Client: I have a minibinder of 83 residues for the TRASH domain-containing protein from the Terrabacteria group.

The target sequence, which may be just one domain, is: MGKTIALAVMAAFLAGGALAGPKDKSKPIAKLTEVTVCPMMGNKVVGQGGGTATFKNYRVHFCCSGCKPAFETLTAAEKERKIKIALKKQNKKS

The starting design is: SLRRIIREVAKYIYKIIEKYGLNKDKLEKYLRKISKAGNAEALKSALVGLRIAIDSQVKDEKAAEELDEELDELFQRIFKRLQ

Predicted complex (target, then binder):
Amino acid sequence: MGKTIALAVMAAFLAGGALAGPKDKSKPIAKLTEVTVCPMMGNKVVGQGGGTATFKNYRVHFCCSGCKPAFETLTAAEKERKIKIALKKQNKKS
Amino acid sequence: SLRRIIREVAKYIYKIIEKYGLNKDKLEKYLRKISKAGNAEALKSALVGLRIAIDSQVKDEKAAEELDEELDELFQRIFKRLQ
């Protein structure tokens, strides 16, 4: 009887997909400012949308899945400018 | 209708290209994607790609900020009409 124990040695799929870098030491809880207007399209994000990204003290929401990678290609200065504009629109609604 | 919205978007984008001296040849493929969009999601995707291409051409921070605000206004109007 050939017993092929094809049991998945759970080789932990790249358990360090991010290189298993330093264990996240639970960085301190930072106050994140929620940016709920998509900085790439300028519209309000409702629901899950196209995901989020963290940049400095901001948690940025995107209206579509293409917006997040687009935002991530920007320089830090460009990201700050777009967030500033998005926050201005976000705060105007009230 | 989607086709009318697409034409209006394209027309406004050409005005922006002229106003900011953008390189139309480098934007052509995105303009083509916009004109061929068969639904709102395809149009939105093409607009995001166009915005990245435009951002790569504008190096002056003041001009980039002004352009960003104009594009935001345009996109908000378009997205509202696509609902």

How does it sit on the target?

Consultant: It has no reliably predicted position, so I can't name its contacts. Every structure and effect on binding I describe comes from computation, not experiment. We compare each variant with the working design, the best so far, which for now is your starting sequence.

Client: Give me a verdict on K44I with A64V: tighter, looser, or the same binding?

Consultant: About the same, by prediction. The binder trades a charge for a hydrophobic side chain in helix 3 and gains a little bulk in helix 4, but still finds no definite position. We keep the start.

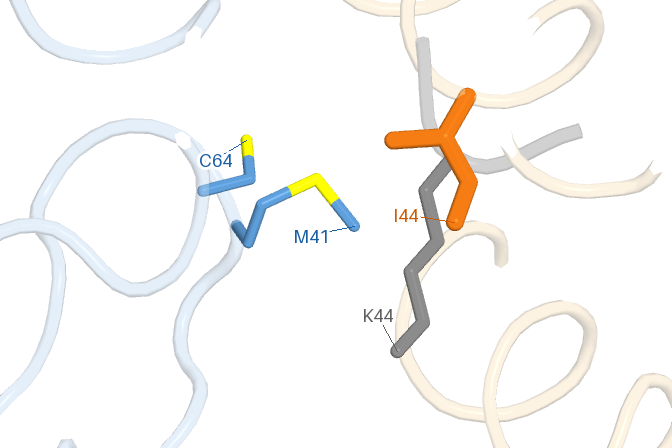
K44I near target Met41 and Cys64, with the old side chain gray, the new one orange and target residues blue. Dashes in these pictures mark polar contacts in a single prediction; the text counts only contacts that most of the models share.

Client: Should I expect E61Q, D68P and F75M to boost binding?

Consultant: No, expect a decline. All three lie in helix 4, where proline could disrupt the backbone hydrogen bonds. That is only an inference, since the placement remains uncertain.

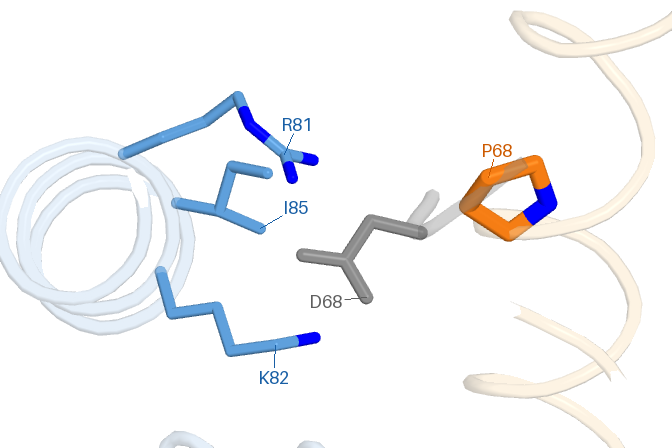
D68P with target Arg81, Lys82 and Ile85.

Client: Would you class binding with L47F, R51W and D68H as increased, decreased or unchanged?

Consultant: Decreased, in the prediction. Helix 3 gains aromatic bulk and helix 4 loses an acid, but there are no dependable contacts to show which matters.

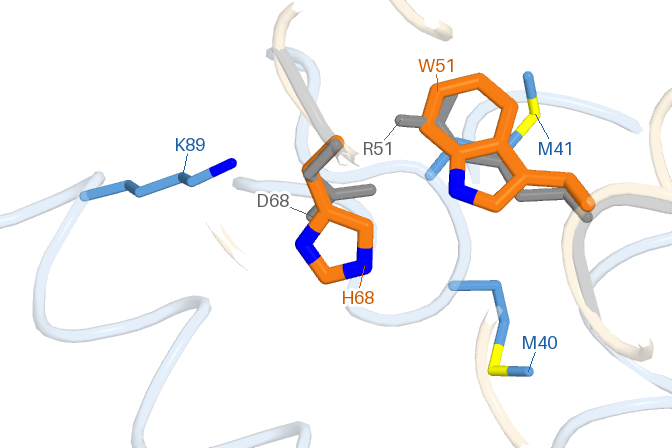
D68H and R51W with target Met40, Met41 and Lys89, the old binder laid onto the new pose.

Client: Explain what V48Y, D68L and D72Y do to binding.

Consultant: They are predicted to impair it, and the binder stays unplaced. Removing acids from helix 4 may be unhelpful against such a lysine-rich target, though the added bulk could also be responsible.

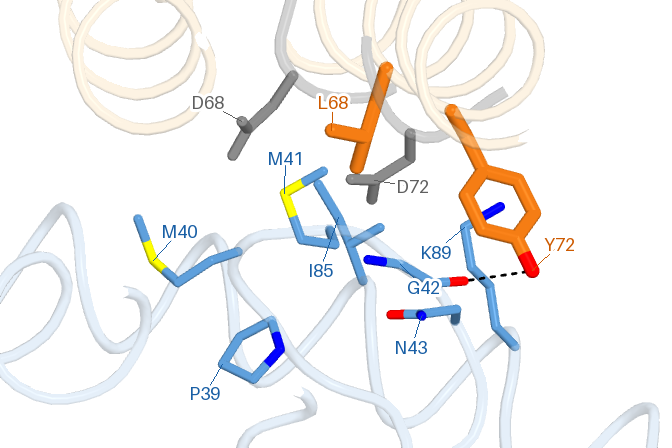
D72Y and D68L with target Pro39 through Asn43, Ile85 and Lys89.

Client: What would you expect R51F, I52F and E73Q to do to binding strength?

Consultant: Probably weaken it, the prediction says. Neighboring phenylalanines in helix 3 and a neutral amide in helix 4 yield no trustworthy pose, so the cause is unclear.

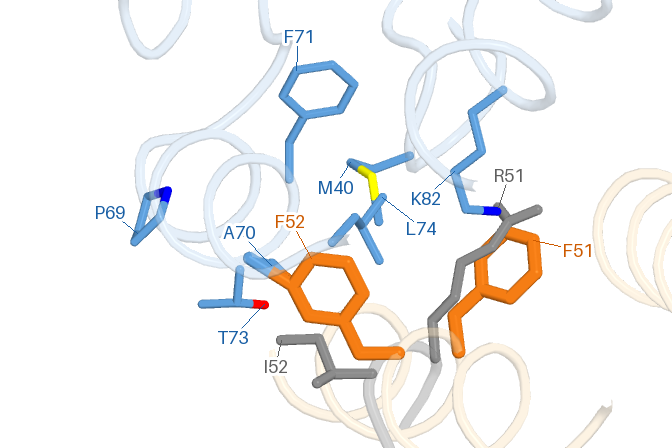
I52F and R51F with target residues including Met40, Ala70, Leu74 and Lys82.

Client: Is binding tighter, looser or the same with D55E and Q76A?

Consultant: About the same, as computed, although contacts now appear. In helix 3, the binder's longer Glu55 forms a salt bridge with target Lys82, while its Ala76 in helix 4 grazes target Met41. Neither change is kept.

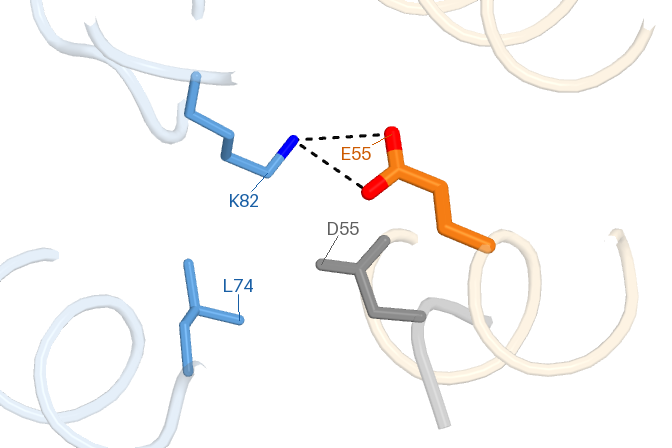
D55E with target Leu74 and Lys82.

Client: Is a boost likely from D55H, E69D and E73K?

Consultant: No, a decline is predicted. Across helices 3 and 4, one acid is lost, one shortened and one replaced by a base. That may suit the target's positive charges poorly, but no firm pose backs the idea.

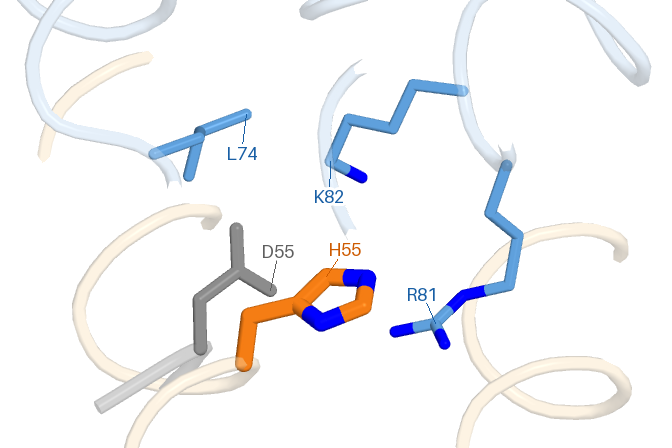
D55H with target Leu74, Arg81 and Lys82.

Client: Classify the effect of D55E, Q76R and F79Y.

Consultant: Predicted binding is roughly unchanged. With these larger side chains in helix 4, the placement is uncertain, so Glu55 does not secure a pose by itself. The start remains the working design.

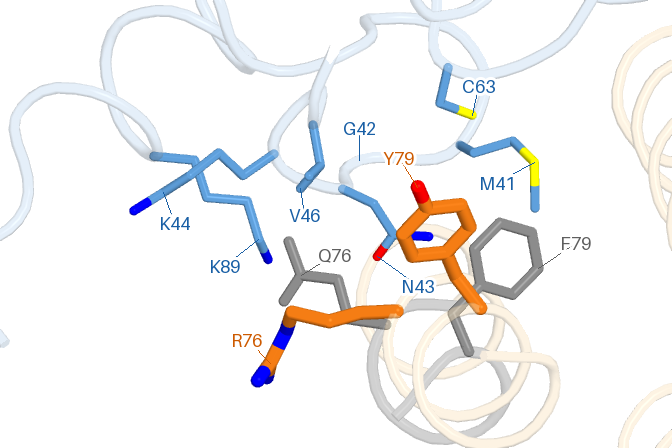
Q76R and F79Y with target residues including Met41, Gly42, Asn43 and Lys89.

Client: What do I52L, E65D and D72S do?

Consultant: They leave modelled binding about where it is, despite giving a defined pose. The binder's Leu52 rests against target Met40 and Leu74, its Asp65 pairs with target Lys88, and its Ser72 hydrogen-bonds to the backbone of target Gly42. None is adopted here.

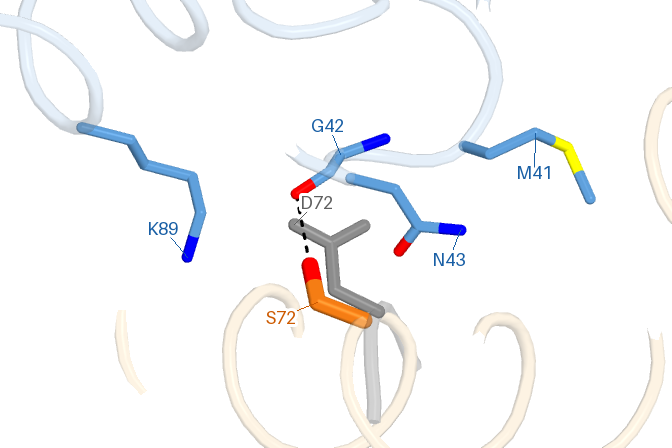
D72S with target Met41, Gly42, Asn43 and Lys89, the old binder laid onto the new pose.

Client: What would you expect from E65F with Q76A?

Consultant: Stronger predicted binding. Helix 4 now has a clear seat. The binder's Phe65 lies against Arg81, Lys84 and Ile85 on a target helix, where the long basic side chains offer a ring plenty of hydrocarbon. Its Ala76 nestles against Gly42 in a target loop and makes a backbone-to-backbone hydrogen bond with Met41, an approach its small size may allow. Q76A brings no gain alongside D55E, so I can't credit it alone. This becomes the working design.

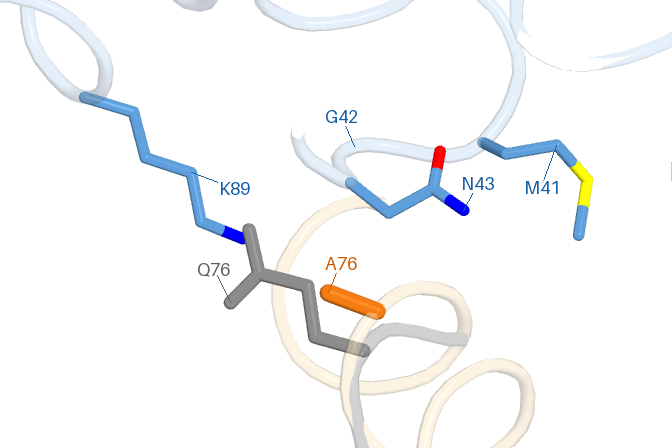
Q76A with target Met41, Gly42, Asn43 and Lys89.

Client: Your verdict on E69L with F75E?

Consultant: Looser, by prediction, and the pose becomes unreliable. In the working design, binder Glu69 touches target Ile85 and forms a salt bridge with Lys88, while binder Phe75 covers target Met41. Leucine cannot pair with a charge, and glutamate is a poor partner for methionine, so either loss could matter.

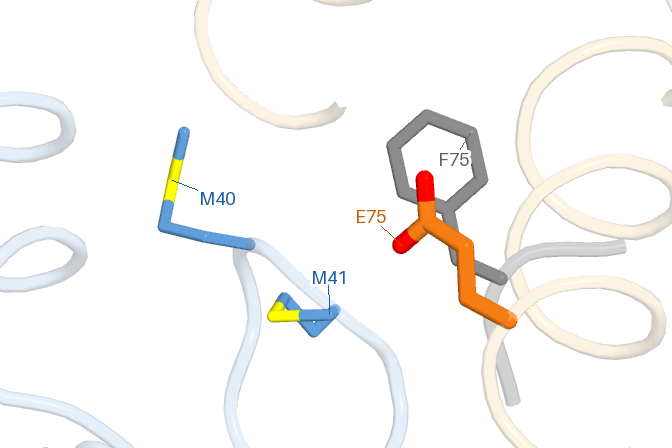
F75E with target Met40 and Met41.

Client: Should I expect a boost from I52L, E73D and F79A?

Consultant: Yes, a large one is predicted. Binder Ile52 meets target Ala70, whereas leucine, branching farther out, also reaches Leu74. Glu73 has no consistent partner, but Asp73 forms a salt bridge with target Lys89. Ala79 keeps the contact Phe79 has with target Asn43. Elsewhere, binder Val48 gains target Met40, and Ala76 gains Asn43, perhaps because shedding the ring lets the binder settle closer. All three changes are carried forward, with the credit shared.

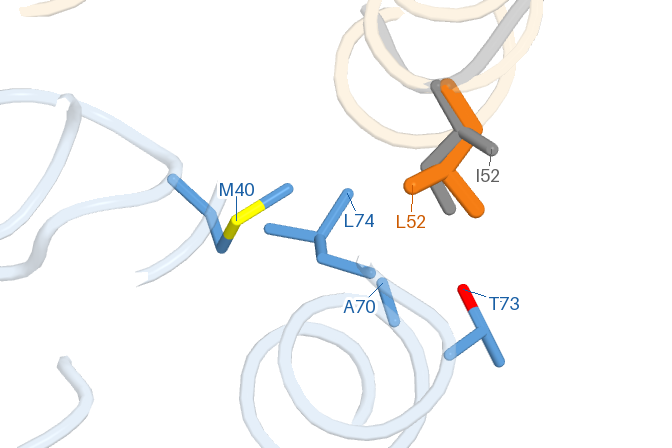
I52L with target Met40, Ala70, Thr73 and Leu74.

Client: How would you classify S45N, D68A and D72S?

Consultant: Computed binding is greatly decreased. Binder Asp68 forms salt bridges with target Arg81 and Lys82 and touches Ile85, while alanine keeps only a contact with Arg81. Binder Asp72 leans on target Gly42 and Ile85, but serine merely brushes that area. Asn45 in helix 3 grazes target Gly66, where Ser45 has no regular partner, and binder Leu47 gains target Met41. I suspect the lost salt bridges, though they aren't tested alone.

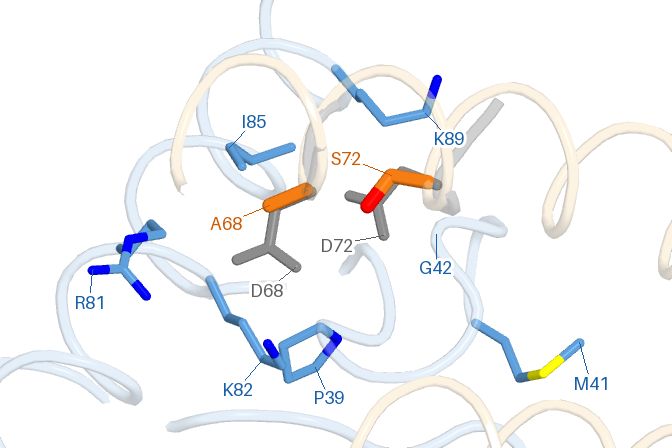
D72S and D68A with target residues including Gly42, Arg81, Lys82 and Ile85.

Client: Explain what R51L, L52I and A64K do.

Consultant: They sharply impair predicted binding. Binder Arg51 sits close to the like charge of target Lys82, but hydrogen-bonds to the backbone of Met40. Leucine touches both and cannot make that bond. Ile52 keeps target Ala70 and swaps Leu74 for Met40. Binder Lys64 touches target Arg81 as alanine does, but brings a positive charge beside it, which is likely unfavorable.

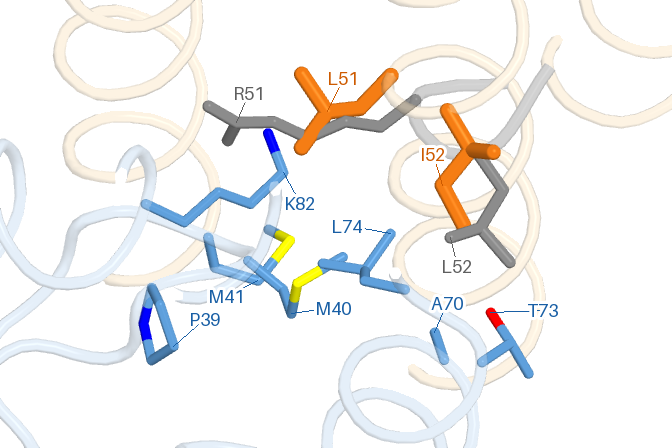
L52I and R51L with target residues including Met40, Ala70, Leu74 and Lys82.

Client: What might R51L, A64W and F65W do to binding strength?

Consultant: Weaken it greatly, the prediction says, with no dependable pose left. Binder position 51 again loses its hydrogen-bonding group. Adjacent tryptophans may also be too bulky for the spot by target Arg81 that Ala64 and Phe65 occupy.

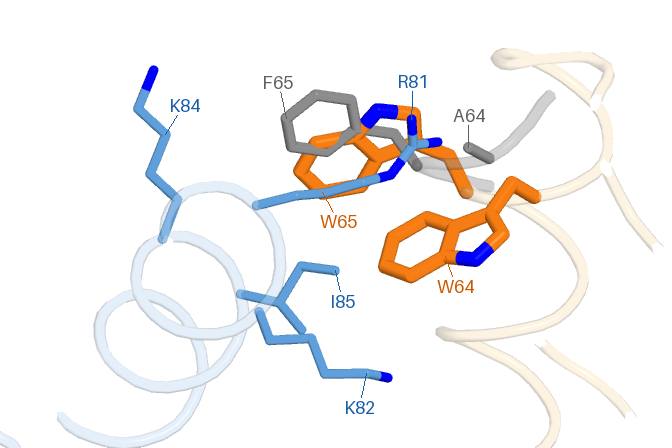
F65W and A64W with target Arg81, Lys82, Lys84 and Ile85.

Client: Tighter, looser or the same with S45N and R51Q?

Consultant: Looser, as modelled. Binder Gln51 keeps the bond to the target's Met40 backbone, packs against that residue, and replaces the like-charge encounter with a hydrogen bond to Lys82. Binder Asn45 just skims target Cys64 and Gly66. These contacts don't explain the decline, and the working design stands.

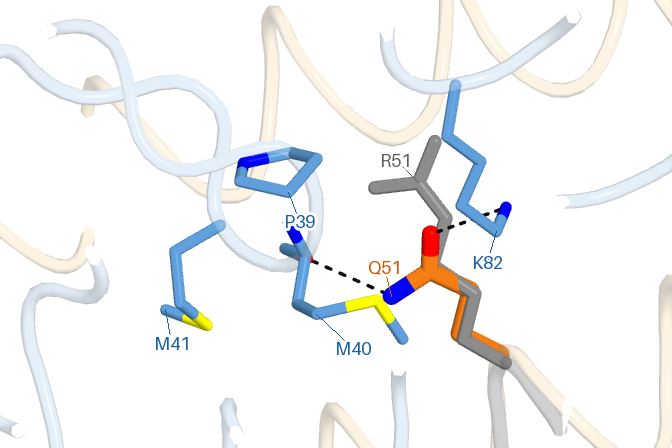
R51Q with target Pro39, Met40, Met41 and Lys82.

Client: Would R51Q, I54M and D72S boost binding?

Consultant: Yes, a boost is predicted. Binder Gln51 again bonds to the target's Met40 backbone and Lys82. Ser72 gives up aspartate's packing against target Gly42 and Ile85, but hydrogen-bonds to Lys89 through both backbone and side chain. Position 54 in helix 3 has no lasting target contact before or after. R51Q and D72S each also appear in variants that lose ground, so their value may depend on their company. All three join the working design.

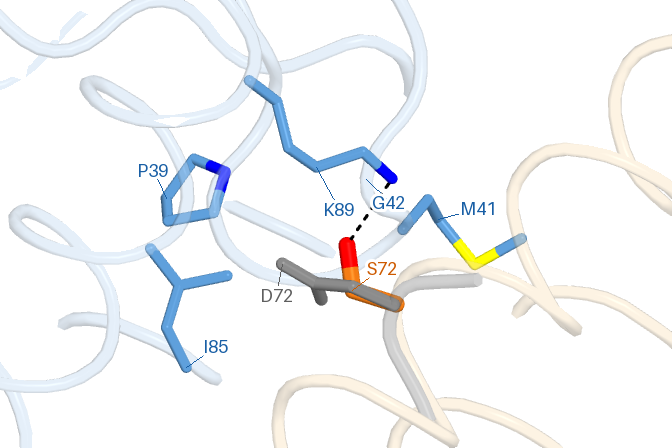
D72S with target Pro39, Met41, Gly42, Ile85 and Lys89.

Client: Classify the effect of L47I, V48I and A76T.

Consultant: Predicted binding is greatly decreased. Binder position 47 only brushes target Met41 either way. Val48 rests on target Met40 and Met41, whereas Ile48 meets Gly66 and Cys67 instead. Binder Thr76 keeps alanine's contacts and adds hydrogen bonds to target Lys89 and the backbone of Met41 and Gly42, while binder Glu61 gains a salt bridge with target Arg81. Those additions don't rescue it, perhaps because position 48 leaves the methionines.

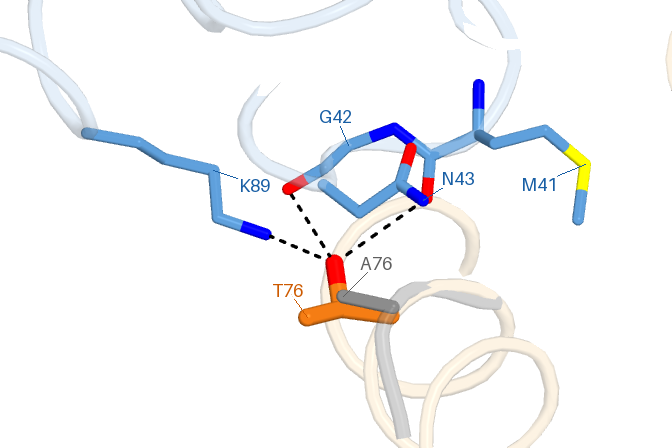
A76T with target Met41, Gly42, Asn43 and Lys89.

Client: Which design is best overall?

Consultant: The one carrying R51Q, I52L, I54M, E65F, D72S, E73D, Q76A and F79A. It has a confidently modelled interface and is predicted to bind far better than the start.

Its sequence is: SLRRIIREVAKYIYKIIEKYGLNKDKLEKYLRKISKAGNAEALKSALVGLQLAMDSQVKDEKAAFELDEELSDLFARIAKRLQ

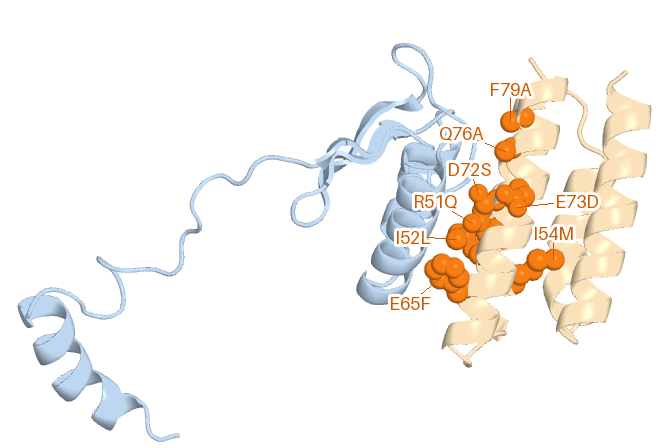
The whole final complex, with the target pale blue, the binder pale orange and side chains that differ from the start as orange spheres.

Client: So what does this target want from a binder?

Consultant: The predictions favor a snug fit around its loop from Met40 to Asn43. Binder Val48 and Phe75 give the methionines hydrophobic cover, helped by the stem of Lys44, and small alanines at 76 and 79 lie close against the loop. Binder Gln51 offers neutral hydrogen bonding to target Met40 and Lys82, and Leu52 rests on target Ala70.

Along the target's basic helix, they favor acids: binder Asp55 for Lys82, Asp68 for Arg81 and Lys82, Glu69 for Lys88, and Asp73 for Lys89, which Ser72 also bonds. Binder Ala64 and Phe65 supply packing around target Arg81.

They disfavor losing the acid at binder position 68, purely hydrophobic side chains at 51, lysine or tryptophan at 64, a charge at 75, asparagine at 45, and extra bulk at 48. Every variant combines changes, so these are preferences inferred from combinations.